# Editing a minibinder against ribosomal protein uL30

The starting design is a helical minibinder of 86 residues, set against large ribosomal subunit protein uL30 from Borreliaceae.

Starting design: MSEFYKLLADVGEIMLKDALKSGEKKVAISLASLIAAYSKLAAKEGPPPADRELDKKHFIKALKKEGKKQGKSPNEVLADMLKAQL

Target: MENNRKIISKNNINVQVFLVRSLIGKLNKKVKVLKALGLNKIGDKKVHFLNESIKGMLNETINMILLSEVM

Computed backbone of the complex, before any changes:
Amino acid sequence: MENNRKIISKNNINVQVFLVRSLIGKLNKKVKVLKALGLNKIGDKKVHFLNESIKGMLNETINMILLSEVM
Amino acid sequence: MSEFYKLLADVGEIMLKDALKSGEKKVAISLASLIAAYSKLAAKEGPPPADRELDKKHFIKALKKEGKKQGKSPNEVLADMLKAQL
Repeated sequence: MENNRKIISKNNINVQVFLVRSLIGKLNKKVKVLKALGLNKIGDKKVHFLNESIKGMLNETINMILLSEVM
Repeated sequence: MSEFYKLLADVGEIMLKDALKSGEKKVAISLASLIAAYSKLAAKEGPPPADRELDKKHFIKALKKEGKKQGKSPNEVLADMLKAQL
């Protein structure tokens, strides 16, 4: 249920990642991952092609972001 | 985890009030259903957040900005985002 987002299990799609939680006071690992995704402040959004590397990054930060499928 | 779902449900409740006030009945019905779903997810989890209120404020502001970009009300933007997670 908690990591129950269907969109992460899909393949060969583009996903929009929207940052919902502030980076302030979060674990350094999560902050580094969010910055690598191009997300620095609440409301930032980026589109990424979903591969195994991106899936791992999204799973690490799943409780700070909202995902939508693009195209 | 429960804090993330609680944050989403709380913002949903604030924006449901706005949707009713503005007469956006379809959006309000959708938000009510989504709030119920996220509230159930949140109830399975632990302690309250340290800084949830500030994040709610910033998220609502971000939803308003996104609504302008999409030509939609921010209430509809939230409903679309919450539906996409399920």

Binder helices 1, 3 and 4 cover a hydrophobic patch formed by target Phe18, Val20 and Leu66. Helix 3 also brings acidic side chains to target Arg21, Lys26 and Lys45.

Every structure and outcome here is computed rather than measured. Each mutant is compared with the parent sequence, the best design so far, and its edits are kept only if it improves on that parent.

## Asp55→His

Binder Asp55, in helix 3, forms a salt bridge with target Arg21, hydrogen-bonds to the Ser22 backbone and touches Ile42. Is the histidine mutant predicted to bind more tightly than the parent sequence?

Result: No, predicted binding is far weaker, with no reliable placement on the target. Histidine is bulkier and lacks the negative charge, so it probably fits this polar site poorly.

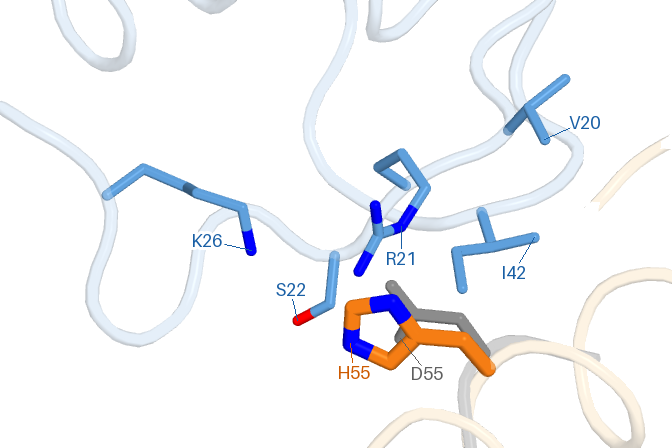
Asp55→His, overlaid on the parent's pose near target Arg21, Ser22 and Ile42, with the old side chain gray, the new one orange and target residues blue. Throughout, dashed lines are the polar contacts of just the one model drawn; the discussion ignores those that don't recur across predictions.

## Gln85→Asn

Binder Gln85, in helix 4, rests against target Leu66 and Leu67 and hydrogen-bonds to the Leu67 backbone. What does asparagine do to the modelled strength of the complex?

Result: It strengthens the modelled complex and is kept. Asn85 preserves those contacts and adds target Arg5. The same amide on a shorter arm may sit more comfortably beside this strand.

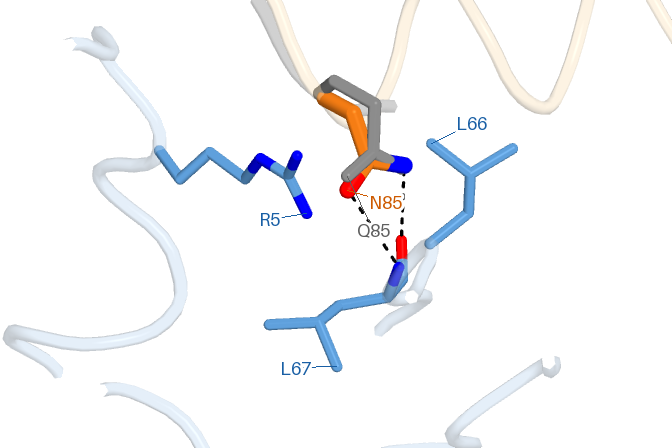
Gln85→Asn beside target Arg5, Leu66 and Leu67.

## Phe4→Ser and Asp55→Ser

Binder Phe4, in helix 1, nestles among target Val20, Arg21 and Asn63 through Leu66, while binder Asp55 engages target Arg21, Ser22 and Ile42. Does the double serine mutant retain less predicted affinity?

Result: Yes, much less is predicted, and no dependable pose emerges. Serine can replace neither a large ring nor a charge, although the two effects cannot be separated here.

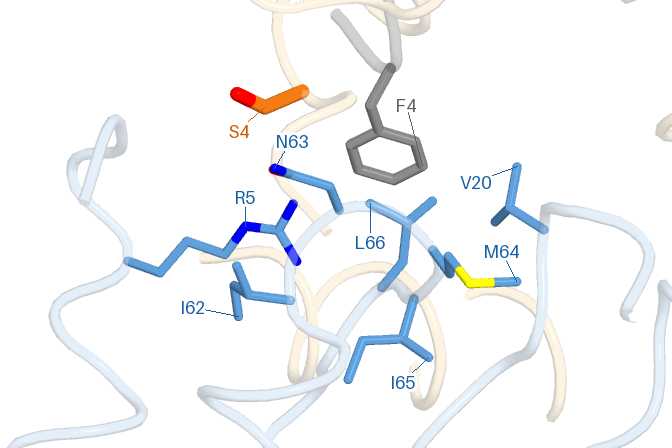
Phe4→Ser, overlaid on the parent's pose near target Val20, Asn63, Met64 and Leu66.

## Asp10→Glu and Asp55→His

Binder Asp10, in helix 1, has no lasting target contact, whereas binder Asp55 pairs with target Arg21. Do these edits together weaken or strengthen the computed grip?

Result: The computed grip weakens greatly, leaving the binder's position uncertain. His55 did this alone, so it is the likely cause, and Glu10 offers no evident rescue.

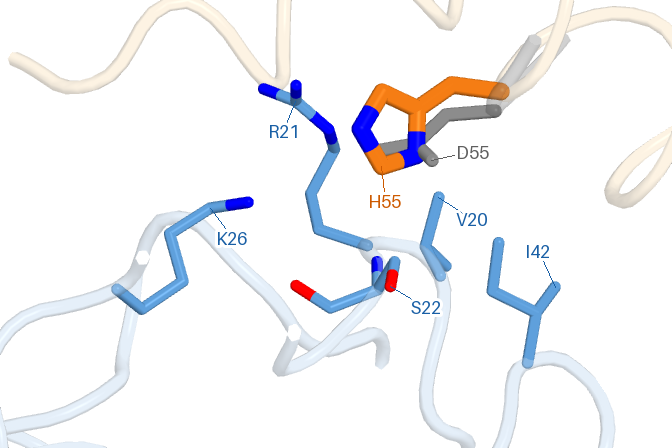
Asp55→His in the double mutant, overlaid on the parent's pose near target Arg21, Ser22 and Ile42.

## Leu7→Ile and Ala62→Val

Binder Leu7, in helix 1, leans on target Arg21, and binder Ala62, in helix 3, on target Ile42. Is this pair of edits bad news for predicted binding?

Result: Yes, the prediction is far worse and gives no trustworthy complex. Both new side chains branch close to the backbone, which may strain a helix or crowd its neighbours. Either could be responsible.

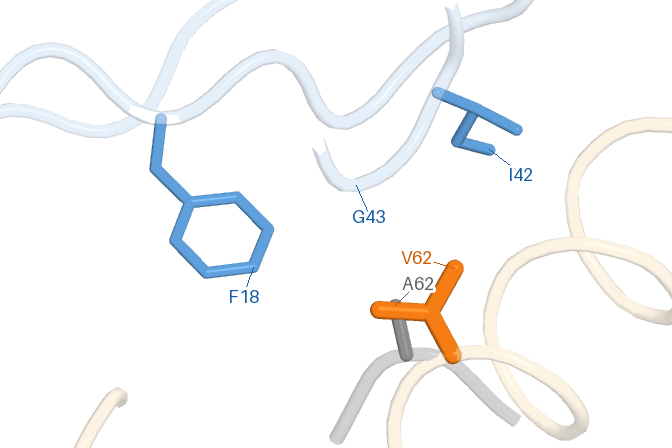
Ala62→Val beside target Phe18, Ile42 and Gly43.

## Leu8→Tyr

Binder Leu8, in helix 1, touches target Leu66. Is it true that the tyrosine mutant is expected to bind more poorly?

Result: Yes, expected binding is much poorer, without a convincing pose. A larger ring with a polar tip probably does not suit this contact between leucines.

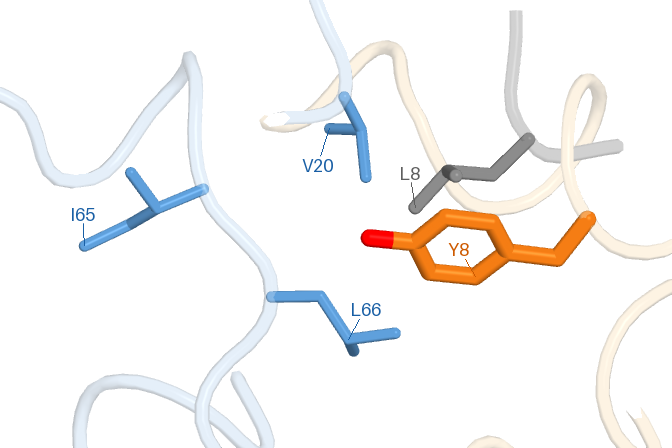
Leu8→Tyr beside target Val20, Ile65 and Leu66.

## Asn85→Trp

Binder Asn85 meets target Arg5, Leu66 and Leu67, hydrogen-bonding to the backbone of the last. Is the tryptophan mutant predicted to bind more tightly?

Result: No, predicted binding falls sharply, and the binder cannot be placed reliably. Tryptophan removes the amide and likely brings more bulk than the site accepts.

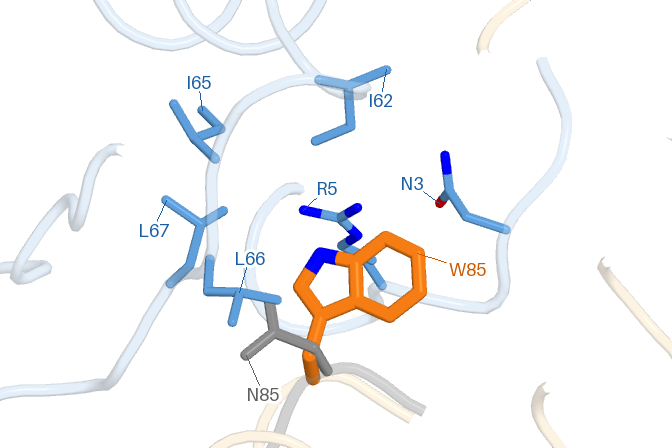
Asn85→Trp, overlaid on the parent's pose near target Arg5, Leu66 and Leu67.

## Phe59→Val

Binder Phe59, in helix 3, covers target Phe18 and Val20. What does valine do to the modelled strength of the complex?

Result: It weakens the modelled complex. Val59 keeps target Val20 but trades Phe18 for Ile42. Binder Leu63 now reaches target Phe18, and binder Phe4 exchanges target Arg21 for Arg5. This repacking apparently cannot make up for the missing ring.

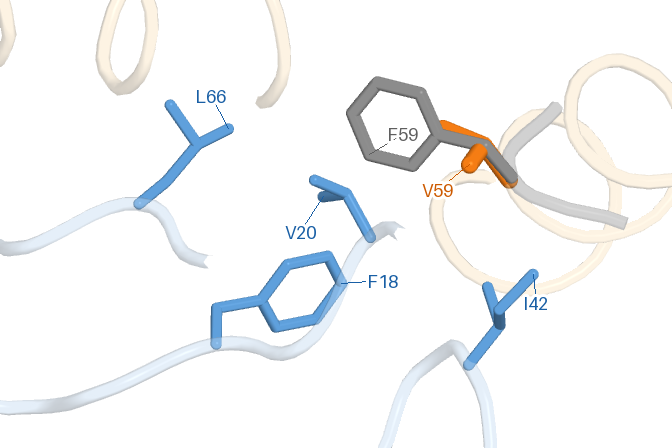
Phe59→Val among target Phe18, Val20, Ile42 and Leu66.

## Pro49→Asp

Binder Pro49, in the loop before helix 3, makes no consistent target contact. Does the aspartate mutant retain less predicted affinity than the parent sequence?

Result: No, it is predicted to hold more, and it becomes the parent sequence. Asp49 forms a salt bridge with target Arg21, the likely source of the gain. Binder Phe59 also picks up target Leu66, while binder Phe4 swaps target Arg21 for Arg5.

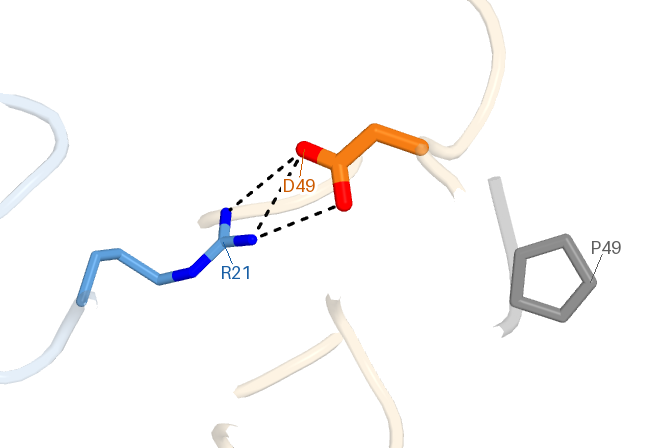
Pro49→Asp beside target Arg21, with the earlier binder overlaid on the mutant's pose.

## Met81→Phe

Binder Met81, in helix 4, lies against target Phe18 and Leu66. Does phenylalanine weaken or strengthen the computed grip?

Result: Neither; the computed grip is essentially unchanged, so Met81 stays. Phe81 touches the same residues, suggesting that either large hydrophobic side chain serves.

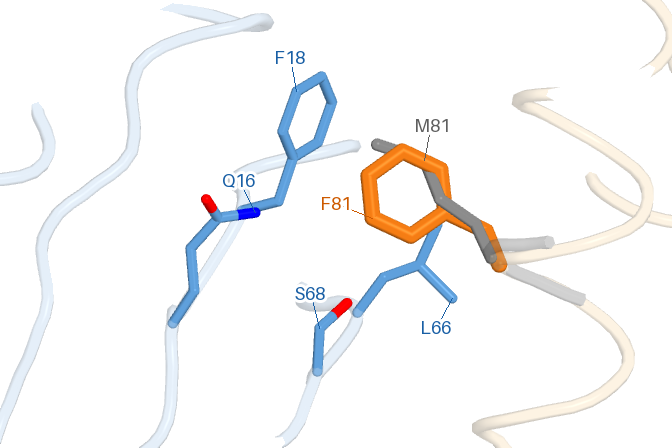
Met81→Phe beside target Gln16, Phe18, Leu66 and Ser68.

## Met1→Asp and Asp51→Asn

In the current parent sequence, the binder's terminal Met1 only grazes target Asn63, and binder Asp51, in helix 3, brushes target Arg21 and Ile24. Are these edits bad news for predicted binding?

Result: No, predicted binding improves, and both are kept. Asp1 settles against target Asn63, and Asn51 hydrogen-bonds to the target Ile24 backbone. Binder Leu7 gains target Val20, while binder Asp55 loses its salt bridge and binder Phe59 loses target Leu66. The new contacts seem to outweigh the losses, but neither edit can be credited alone.

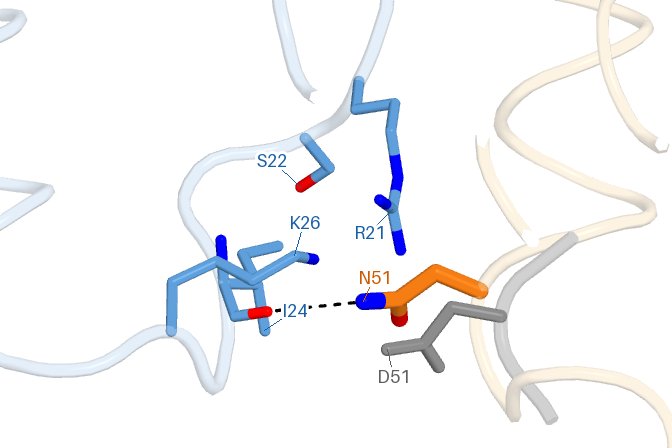
Asp51→Asn beside target Arg21, Ser22, Ile24 and Lys26.

## Tyr5→Glu

Binder Tyr5, in helix 1, hydrogen-bonds to target Asn4. Is it true that the glutamate mutant is expected to bind more poorly?

Result: Yes, expected binding is far poorer, with no credible pose. Glutamate may lack the reach or aromatic surface needed here, though one hydrogen bond hardly explains so large a drop.

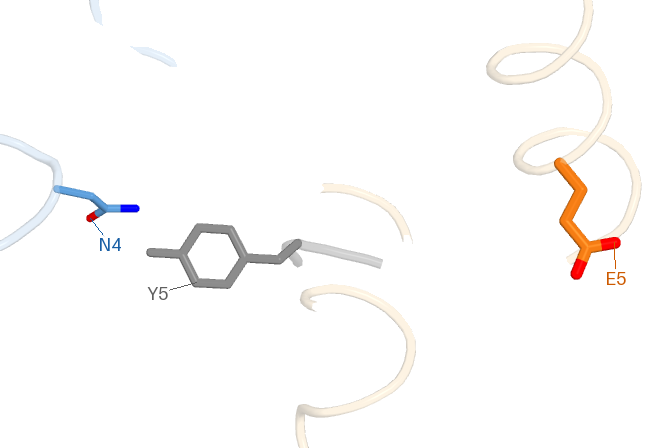
Tyr5→Glu, overlaid on the parent's pose near target Asn4.

## Tyr5→Lys and Asn85→Gln

Binder Tyr5 and Asn85 hydrogen-bond to target Asn4 and the Leu67 backbone, respectively. Is this double mutant predicted to bind more tightly?

Result: No, predicted binding is much weaker, and the arrangement is unresolved. Glutamine already ranks below asparagine at position 85, and losing the tyrosine plausibly adds to the cost, but their shares are unknown.

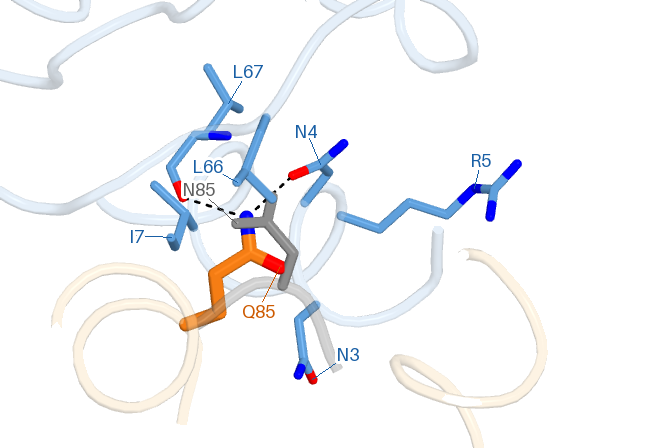
Asn85→Gln near target Asn4, Arg5, Leu66 and Leu67.

## Ala62→Ile

Binder Ala62 now makes only glancing contact with target Phe18 and Gly43. What does isoleucine do to the modelled strength of the complex?

Result: It greatly weakens the modelled complex. Ile62 presses on both residues, and binder Phe59 and Glu66 gain target Leu66 and Phe18, respectively. However, binder Phe4 loses target Val20, and binder Leu7 loses target Val20 and Arg21. Extra bulk on helix 3 may lever helix 1 out of place, which would also fit the earlier mutant containing Val62.

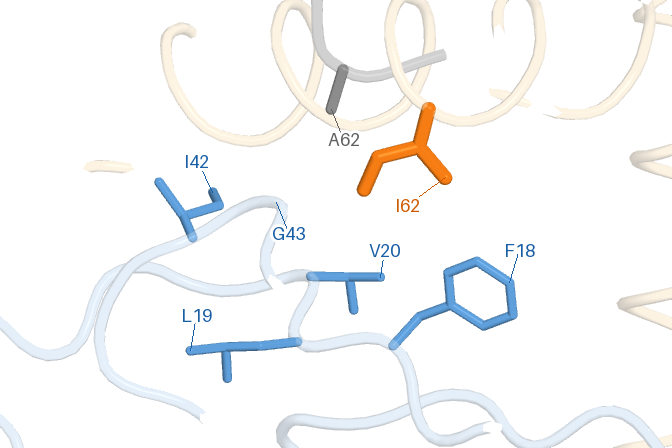
Ala62→Ile near target Phe18, Val20, Ile42 and Gly43.

## Phe4→Leu

Binder Phe4 contacts target Arg5, Val20, Arg21 and Asn63 through Ile65. Does the leucine mutant retain less predicted affinity?

Result: Yes, predicted affinity is far lower. Leu4 reaches only target Val20 and Asn63. Binder Asn85 loses its packing against target Leu67, although binder Asp55 regains its salt bridge. Hydrophobicity alone seems insufficient without the ring's breadth.

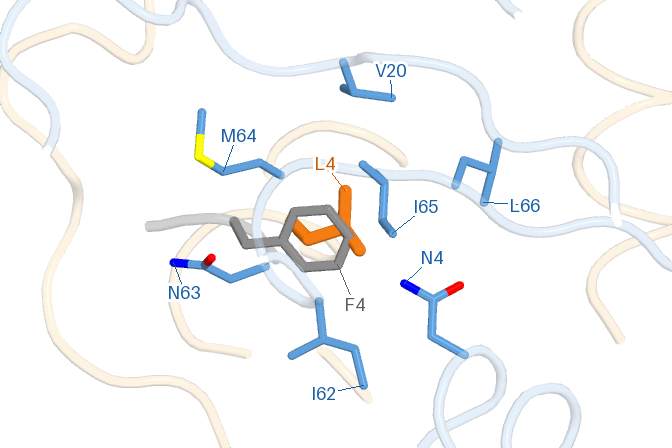
Phe4→Leu among target Val20, Asn63, Met64 and Ile65.

## Leu86→Val

Leu86, the binder's last residue, just skims target Asn4. Does valine weaken or strengthen the computed grip?

Result: The computed grip weakens greatly. Val86 has no persistent target contact, and binder Asn85 loses target Leu66 and Leu67, including the backbone hydrogen bond. Binder Leu82 meets target Leu66 instead. The damage is probably indirect, through displacement of the end of helix 4.

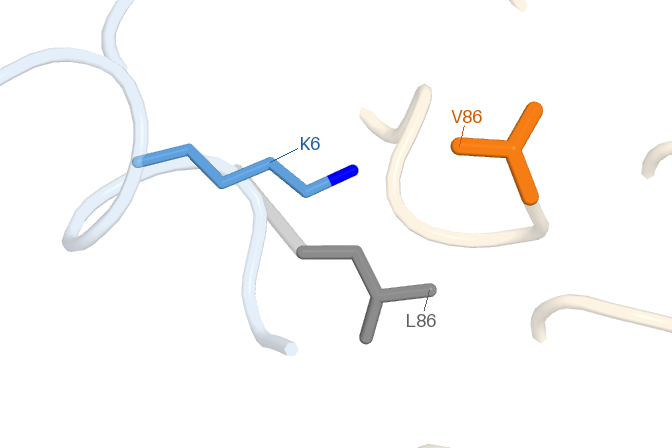
Leu86→Val near target Lys6, with the earlier binder overlaid on the mutant's pose.

## The resulting design and what uL30 asks of a binder

The best design carries Met1→Asp, Pro49→Asp, Asp51→Asn and Gln85→Asn. It ranks far above the start, and its interface is predicted with confidence.

Final sequence: DSEFYKLLADVGEIMLKDALKSGEKKVAISLASLIAAYSKLAAKEGPPDANRELDKKHFIKALKKEGKKQGKSPNEVLADMLKANL

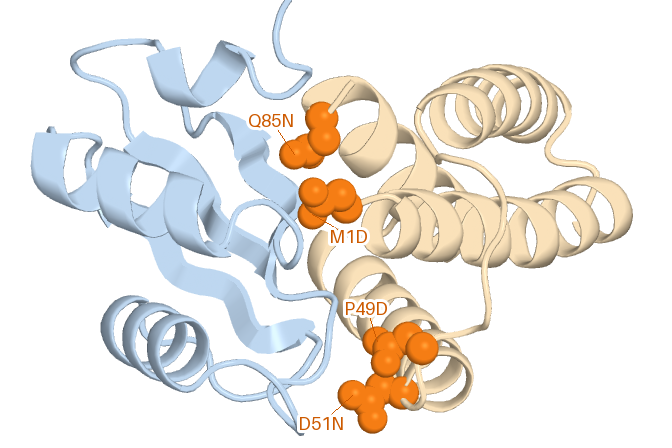
The whole final complex, with the target pale blue, the binder pale orange and side chains that differ from the start as orange spheres.

The predictions favor broad hydrophobic cover around target Phe18, Val20 and Leu66: phenylalanine at binder positions 4 and 59, leucine at 8, and methionine or phenylalanine at 81.

Around that core, they favor short polar side chains. Binder Asp49 pairs with target Arg21, while binder Asp55 and Asn85 hydrogen-bond to the target backbone at Ser22 and Leu67. Binder Asn51 does likewise at target Ile24, though it is tested only alongside Asp1. Binder Tyr5 and Leu86 are worth keeping despite their modest contacts.

The predictions disfavor smaller side chains at binder positions 4, 59 and 86, large rings at 8 and 85, histidine at 55, and branched bulk in place of Ala62, where a local gain in contact appears to cost packing elsewhere.